Fitting a nanobody to the helices of a DUF2007 domain

How does a binder hold on to a helical surface where greasy and charged groups sit side by side? The site on this target, a DUF2007 domain-containing protein from Cyanobacteriota, mixes aromatic and aliphatic side chains with acids, bases and amides. A nanobody must cover the nonpolar parts without leaving polar groups short of partners. Every structure and binding change described here is a computational prediction, not an experimental observation.

The target sequence is: MKYFVCNDQLPLAVYREVAAHLSQIDGVATDVLPQTSNTFAYTQSQVGGLEIEIADPASEASTQVEKILAYYSDRFGPWERQST

The starting nanobody is: QVQLVESGGGPVEAGGSLRLSCAASGRTSSINKMAWFRQAPGKEREFLSVLLAGIDVPSIADSVKGRFTMSRDPAKITVYLQMNGLKPEDTAVYYCAAETERNGGPFWEEAAYDDWGQGTQVTVSS

This is the structural model for those sequences.
Amino acid sequence: MKYFVCNDQLPLAVYREVAAHLSQIDGVATDVLPQTSNTFAYTQSQVGGLEIEIADPASEASTQVEKILAYYSDRFGPWERQST
Amino acid sequence: QVQLVESGGGPVEAGGSLRLSCAASGRTSSINKMAWFRQAPGKEREFLSVLLAGIDVPSIADSVKGRFTMSRDPAKITVYLQMNGLKPEDTAVYYCAAETERNGGPFWEEAAYDDWGQGTQVTVSS
Repeated sequence: MKYFVCNDQLPLAVYREVAAHLSQIDGVATDVLPQTSNTFAYTQSQVGGLEIEIADPASEASTQVEKILAYYSDRFGPWERQST
Repeated sequence: QVQLVESGGGPVEAGGSLRLSCAASGRTSSINKMAWFRQAPGKEREFLSVLLAGIDVPSIADSVKGRFTMSRDPAKITVYLQMNGLKPEDTAVYYCAAETERNGGPFWEEAAYDDWGQGTQVTVSS
């Protein structure tokens, strides 16, 4: 299972800490996506994001990921999600 | 404000284990995260691990991953650092830290924490 989240209130350093934390959950991999280079559609502001992959959706990993994402949404405002 | 008290440090032989405790008191309901740092003589404080409030999976620094683990008493505001396979390089003062006011900086930085314990000495002999 793979999906993408972003939050325009998050500094890059905080994206890195979220990614590092999520990756310590068994069966979870993350990738911090940098601000994209441009076409005109991509030169709109500074969209970084976090790609999340869960190898076994039947494990408890999804619940733990959601708890961590909720911690940061409480601090920085809601995540925008791209469904898979 | 919270008060933090570390315990469990001491001398240990290389390859040994120690379990550190950090007891929090005061306004503990305002704690957003708790972390372990250490400082060896002549070095800057080094981040080791953190537990976020309400989350039982710690984030562990790469330098000690596989040897150190962090946990919390489920009913309490006490956190633990389990240290295994200790090396002389692990000799340091170990500090517990808590965030009680929200900060925008990352949890591996000292500035992310408002309250600190006095530290407990760990000395690993070869």

Residues are numbered sequentially along each chain, without an antibody numbering scheme. Each round makes one or more swaps in the current lead, which at first is the starting nanobody.

What does N103K do in CDR3? The binder's N103 hydrogen-bonds through its backbone to the target's R75. The swap is predicted to be neutral and is not kept. Lysine makes the same bond, which suggests that the main chain matters more here than the side chain.

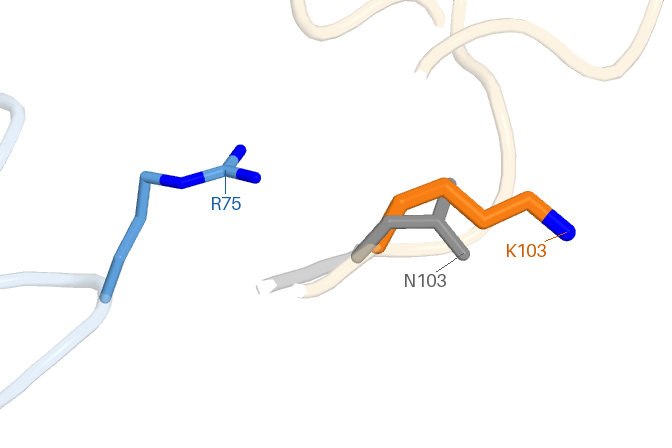
N103K beside the target's R75, with the old side chain in gray, the new one in orange and target residues in blue. Only one of the repeated predictions is pictured each time, with dashes for its possible hydrogen bonds; some don't hold up in repeat predictions, and the text doesn't count them.

How does the isomer swap L52I fare in CDR2? The binder's L52 rests against the target's H21, Y71 and Y72. The change is predicted to be strongly deleterious. Isoleucine keeps H21 and Y71 but misses Y72. The binder's V57 gains contact with the target's Q24 and I25, while its N32 loses a hydrogen bond to Y71 and its S59 and K65 let go of Q24. Branching next to the backbone may shift how the whole loop sits.

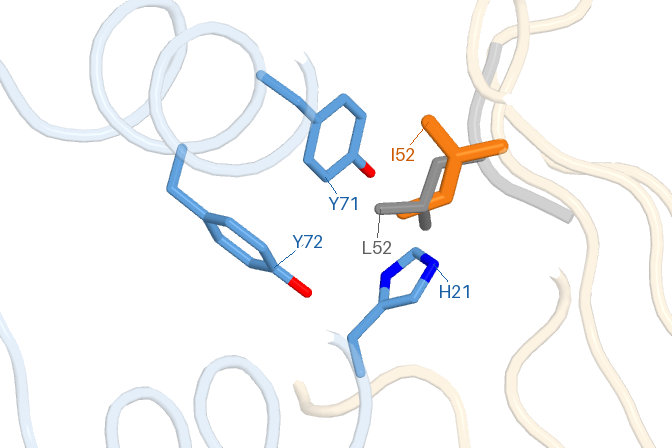
L52I with the target's H21, Y71 and Y72.

What follows from enlarging a CDR3 ring with F107W? The binder's F107 lies against the target's E17 and bonds to it through the backbone. The prediction is deleterious. Tryptophan still touches E17, reaches the target's A20 and hydrogen-bonds to its Y72, but the backbone bond disappears, as do the links from the binder's S59 and K65 to Q24. The larger ring seems to gain its contacts by displacing others.

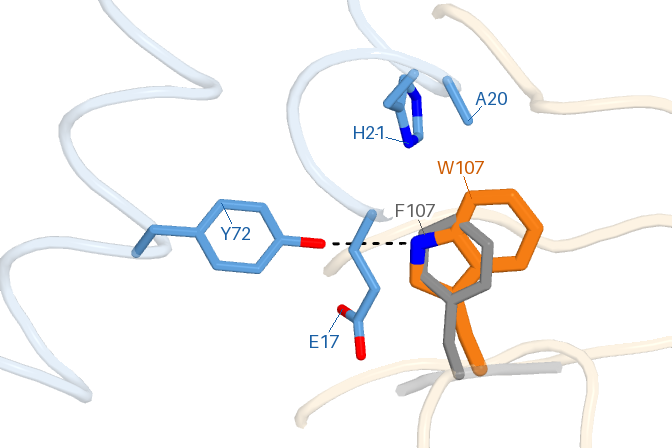
F107W with the target's E17, A20, H21 and Y72.

What happens when L52R, N103D and G104P come together? The binder's L52 meets the target's H21 and both tyrosines, N103 bonds to the target's R75, and G104 grazes its V14 and F76. The set is predicted to be strongly deleterious, and no reliable arrangement of the complex emerges. A charge in the aromatic patch or a stiffened CDR3 could be responsible, but the swaps cannot be judged separately.

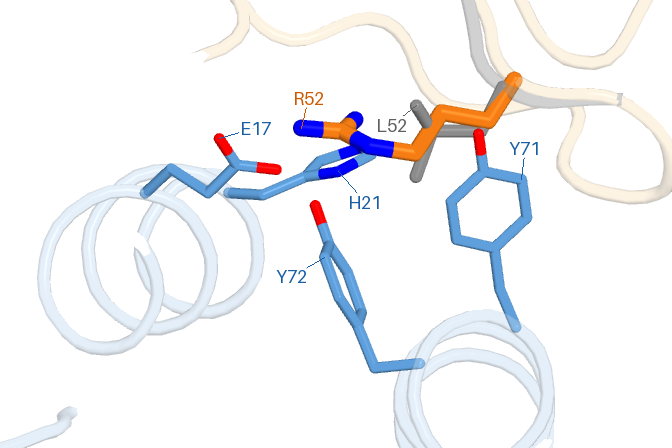
L52R near the target's E17, H21, Y71 and Y72, with the variant laid onto the earlier design's pose.

How does CDR3 respond to E99W, P106N and F107H? The binder's E99 forms a salt bridge with the target's R75, while P106 and F107 sit against the target's A13 and E17, respectively. A strongly deleterious effect is predicted, with the binder's placement left uncertain. Tryptophan cannot replace the salt bridge, which is one plausible cost among several.

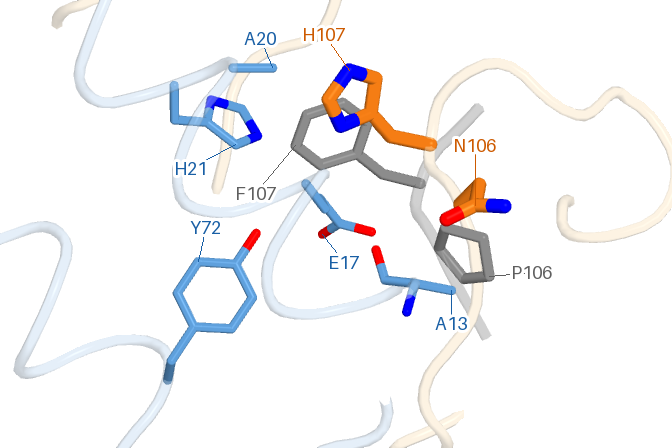
F107H and P106N with the target's A13, E17, A20, H21 and Y72.

What about P106A alone? The binder's proline leans on the target's A13. This swap is predicted to be beneficial, and the variant becomes the current lead. Alanine only brushes the target's A13 and E17, so added contact does not explain the gain. Removing the proline ring may let CDR3 settle more comfortably.

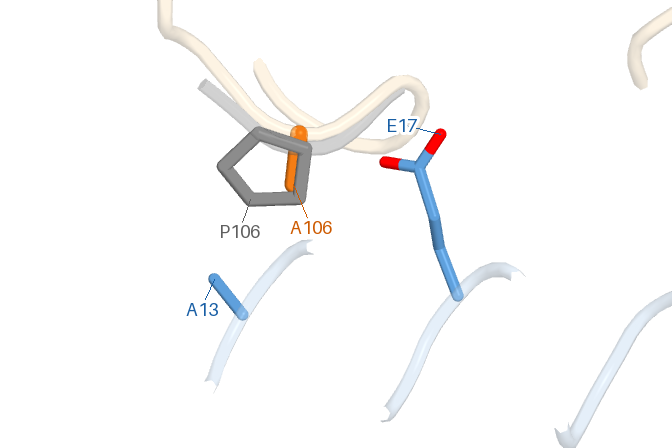
P106A with the target's A13 and E17.

What does G54L bring to CDR2? The binder's G54 has only a glancing contact with the target's K67. The result is predicted to be strongly deleterious. Leucine is just as marginally engaged with K67, so the contacts offer no explanation. The loop may need a backbone shape that comes most easily to glycine.

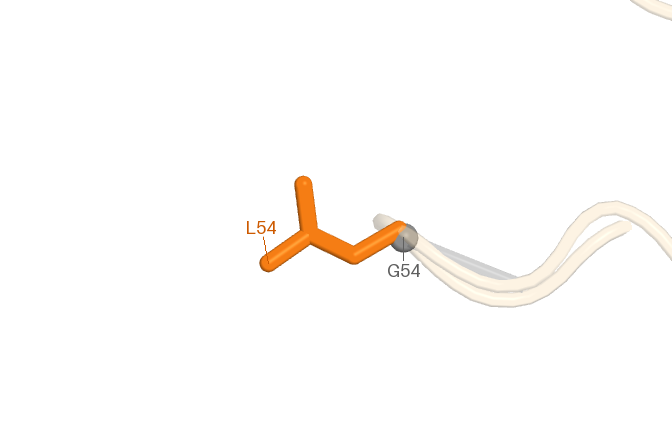
G54L, with no target residue close enough to be drawn.

What is the effect of L52P? The binder's leucine again starts against the target's H21, Y71 and Y72. The swap is predicted to be neutral, leaving the current lead in place. Proline keeps H21 and Y71, the binder's D56 gains a salt bridge to the target's K67, and V57 reaches the target's Q24. The binder's S59 moves its hydrogen bond from Q24 to H21, while V57 loses its own bond to H21. These changes may balance out. Since proline also misses Y72, that loss alone is unlikely to explain the isoleucine result.

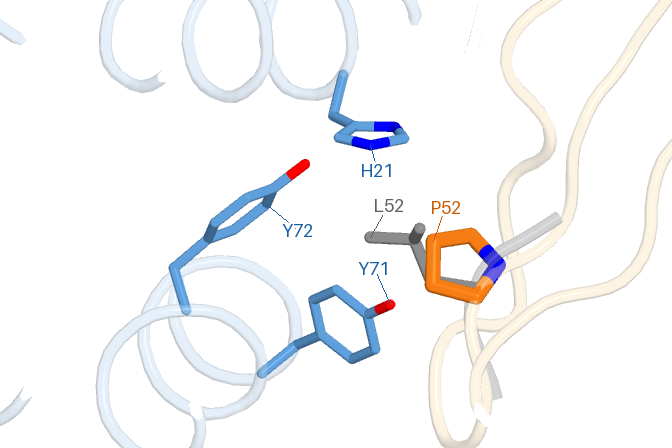
L52P with the target's H21, Y71 and Y72.

Where do G54D, S59D and W108Q take the design? The binder's G54 skims the target's K67, S59 touches the target's H21 and hydrogen-bonds to its Q24, and W108 covers its R16 and E17. Together they are predicted to be deleterious. D54 makes only faint contact with K67 and the target's Y71, D59 drops the Q24 bond, and Q108 gains a backbone bond to E17 but leaves R16. Elsewhere, the backbone bond to Y71 passes from the binder's N32 to its A53, and its L52 and V57 lose the target's Y72 and Q64. Reduced nonpolar cover may contribute, though no single swap can be blamed.

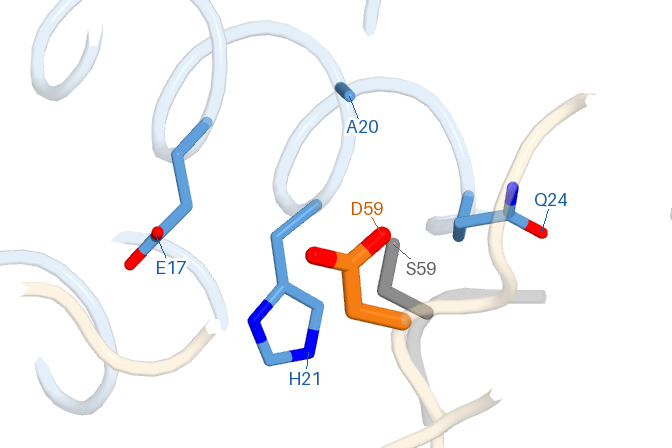
S59D with the target's E17, A20, H21 and Q24.

How does N32V play out in CDR1? The binder's N32 makes a backbone hydrogen bond to the target's Y71. The swap is predicted to be strongly deleterious. Valine preserves that bond and even adds contact with the target's R75, so the contacts do not account for the loss. Asparagine may support the loop's shape in a way valine cannot.

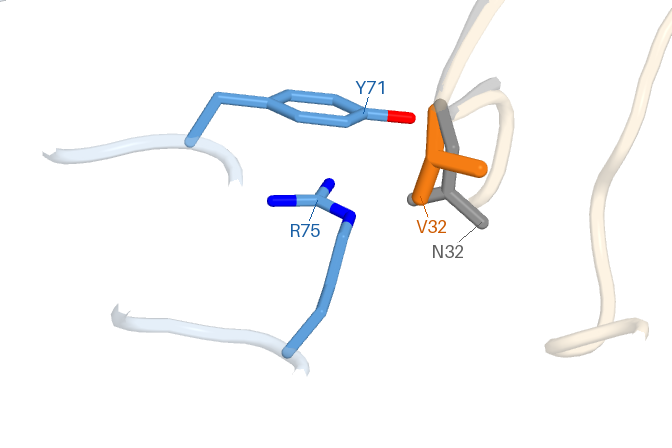
N32V with the target's Y71 and R75.

What comes of I55V, G105R and A111S? The binder's I55 nestles against the target's K67, I68 and Y71, G105 lightly touches the target's E17, and A111 has no lasting contact. The trio is predicted to be beneficial and joins P106A in the current lead. Valine keeps K67 and I68 but gives up Y71, R105 only brushes E17, and S111 stays clear of the target. A trimmer fit at position 55 or attraction between arginine and E17 might help, but no salt bridge appears and no swap is isolated.

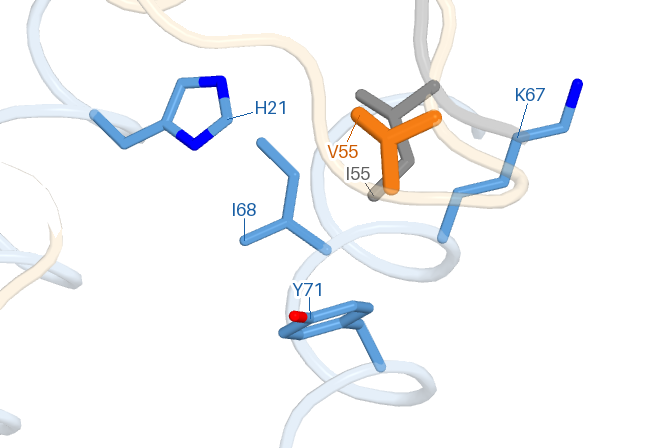
I55V with the target's H21, K67, I68 and Y71.

What if V55I, A106P and S111A restore the original residues around R105? The binder's V55 contacts the target's K67 and I68, A106 grazes its A13 and E17, and S111 has no steady partner. The reversal is predicted to be deleterious and is set aside. I55 touches the same residues as valine, P106 leans on A13 again, and A111 remains unengaged. The result agrees with the earlier preference for alanine at position 106, and suggests that R105 alone does not carry the lead's advantage.

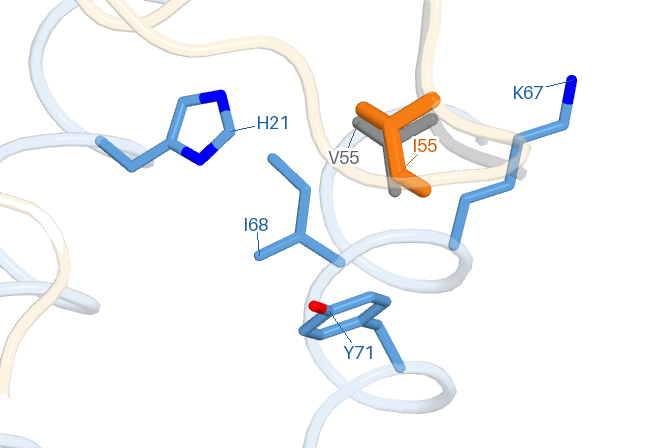
V55I with the target's H21, K67, I68 and Y71.

What does a small polar residue do in L52S? The binder's L52 spans the target's H21, Y71 and Y72. The predicted effect is strongly deleterious, and the complex has no dependable pose. Serine probably offers these rings too little nonpolar surface.

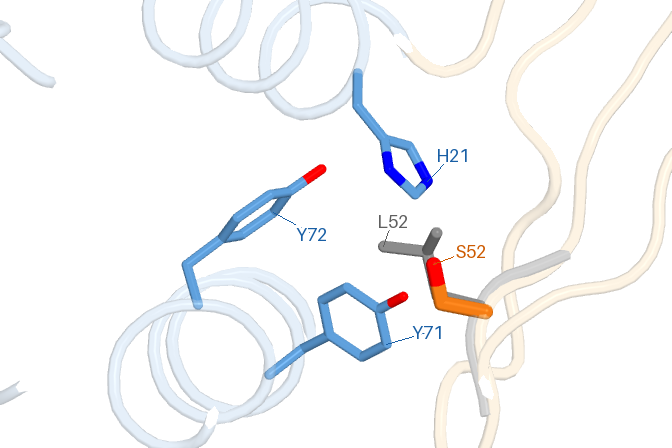
L52S near the target's H21, Y71 and Y72, with the variant laid onto the earlier design's pose.

And what of V55S nearby? The binder's valine sits against the target's K67 and I68. This swap is predicted to be strongly deleterious, with no trustworthy placement of the binder. Valine and isoleucine can both cover I68 and the hydrocarbon stem of K67, a job for which serine is likely too small and polar.

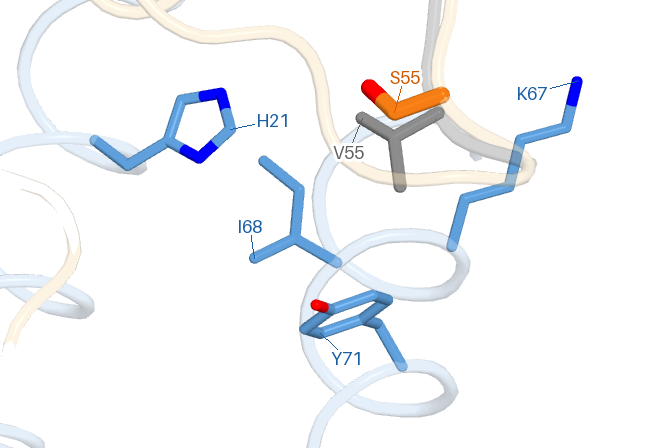
V55S near the target's H21, K67, I68 and Y71, with the variant laid onto the earlier design's pose.

How does an aromatic ring compare, in L52Y? The binder's leucine occupies the space by the target's H21, Y71 and Y72. Tyrosine is predicted to be strongly deleterious, and the binding geometry is left unresolved. Its long, rigid side chain may not fit a space that accepts leucine or proline.

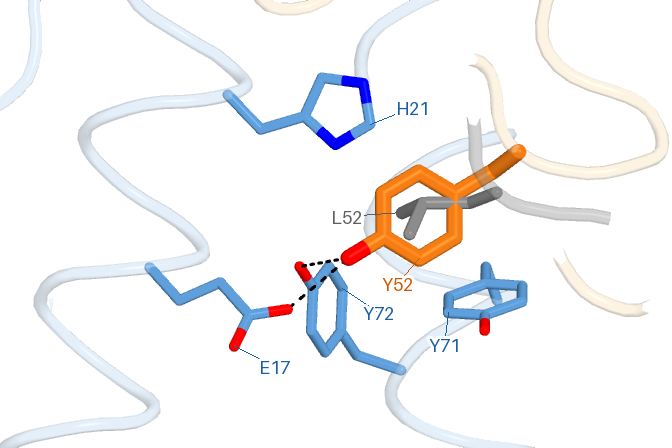
L52Y with the target's E17, H21, Y71 and Y72.

What do N32M, V57L and F107H do as a group? The binder's N32 and V57 make backbone bonds to the target's Y71 and H21, respectively, and V57 also touches the target's Q64. In the current lead, F107 bonds to the target's E17 and lies against both E17 and H21. The combination is predicted to be deleterious. The backbone bonds survive, but L57 trades Q64 for the target's I25, and H107 adds a hydrogen bond to E17 while losing H21. The extra polar link may not repay the altered packing, though the individual effects are unknown.

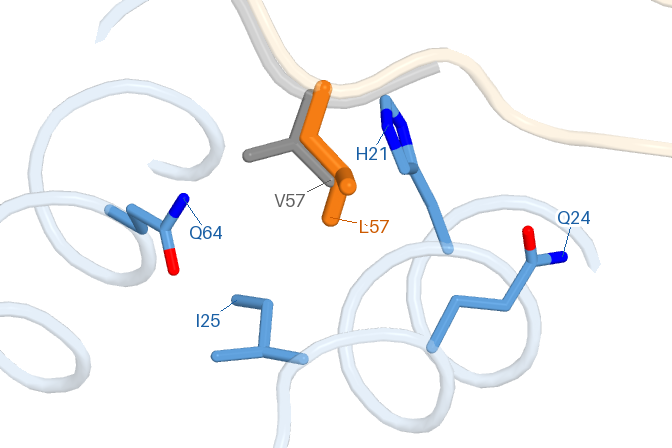
V57L with the target's H21, Q24, I25 and Q64.

How do N32I, V57R and F107I fare at those same positions? The binder's original residues hold the target's Y71, H21, Q64 and E17 as before. These swaps are predicted to be strongly deleterious, and the model cannot place the binder with confidence. Isoleucine branches like the valine tried at position 32, arginine adds bulk and charge at 57, and 107 loses its ring. Any of these could contribute.

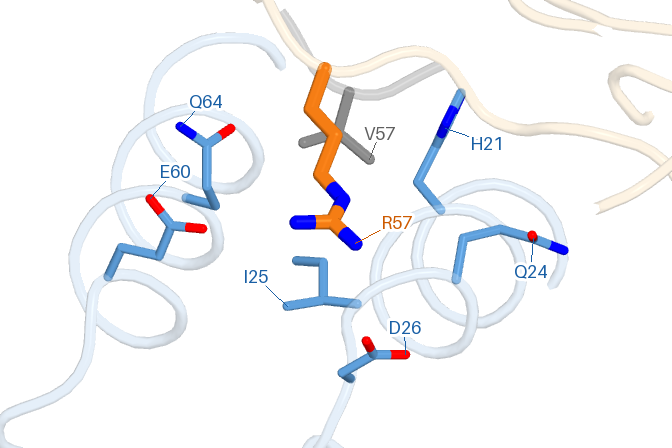
V57R with the target's H21, Q24, I25, D26, E60 and Q64.

Which design comes out best overall? It carries I55V, G105R, P106A and A111S, has a confidently modelled interface, and is predicted to bind far better than the starting nanobody.

Its sequence is: QVQLVESGGGPVEAGGSLRLSCAASGRTSSINKMAWFRQAPGKEREFLSVLLAGVDVPSIADSVKGRFTMSRDPAKITVYLQMNGLKPEDTAVYYCAAETERNGRAFWEESAYDDWGQGTQVTVSS

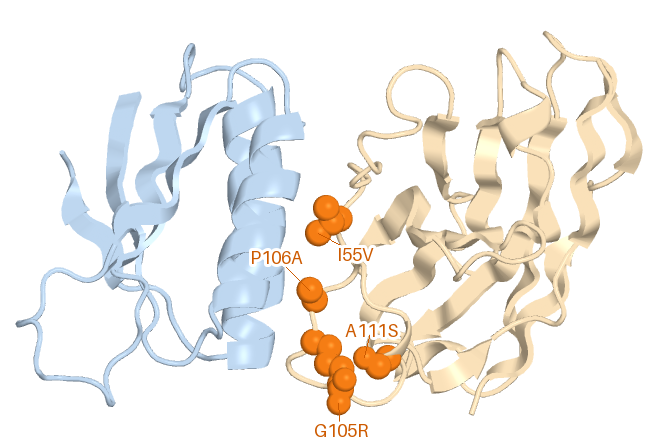
The whole final complex, with the target in pale blue, the binder in pale orange and the side chains that differ from the start as orange spheres.

So what does this target want from a binder? The predictions favor a compact nonpolar core in CDR2: leucine at 52 against the target's H21 and tyrosines, with proline tolerated, and a small aliphatic residue such as valine at 55 against the target's K67 and I68. Around this core, the binder's N32, V57 and I60 supply backbone bonds to the target's Y71, H21 and Q24, and S59 adds a bond to Q24. In CDR3, the favored design pairs E99 with the target's R75 and R102 with its D74, although those pairs are never tested alone. It also lays the aromatic F107 and W108 across the target's R16, E17 and H21.

The predictions prefer alanine to proline at binder position 106, accept lysine at 103, and support V55, R105 and S111 as a group. They disfavor isoleucine, serine or tyrosine at 52, serine at 55, leucine in place of glycine at 54, valine in place of asparagine at 32, and tryptophan at 107. On this surface, they appear to reward a close fit and suitable loop shapes more than additional contacts.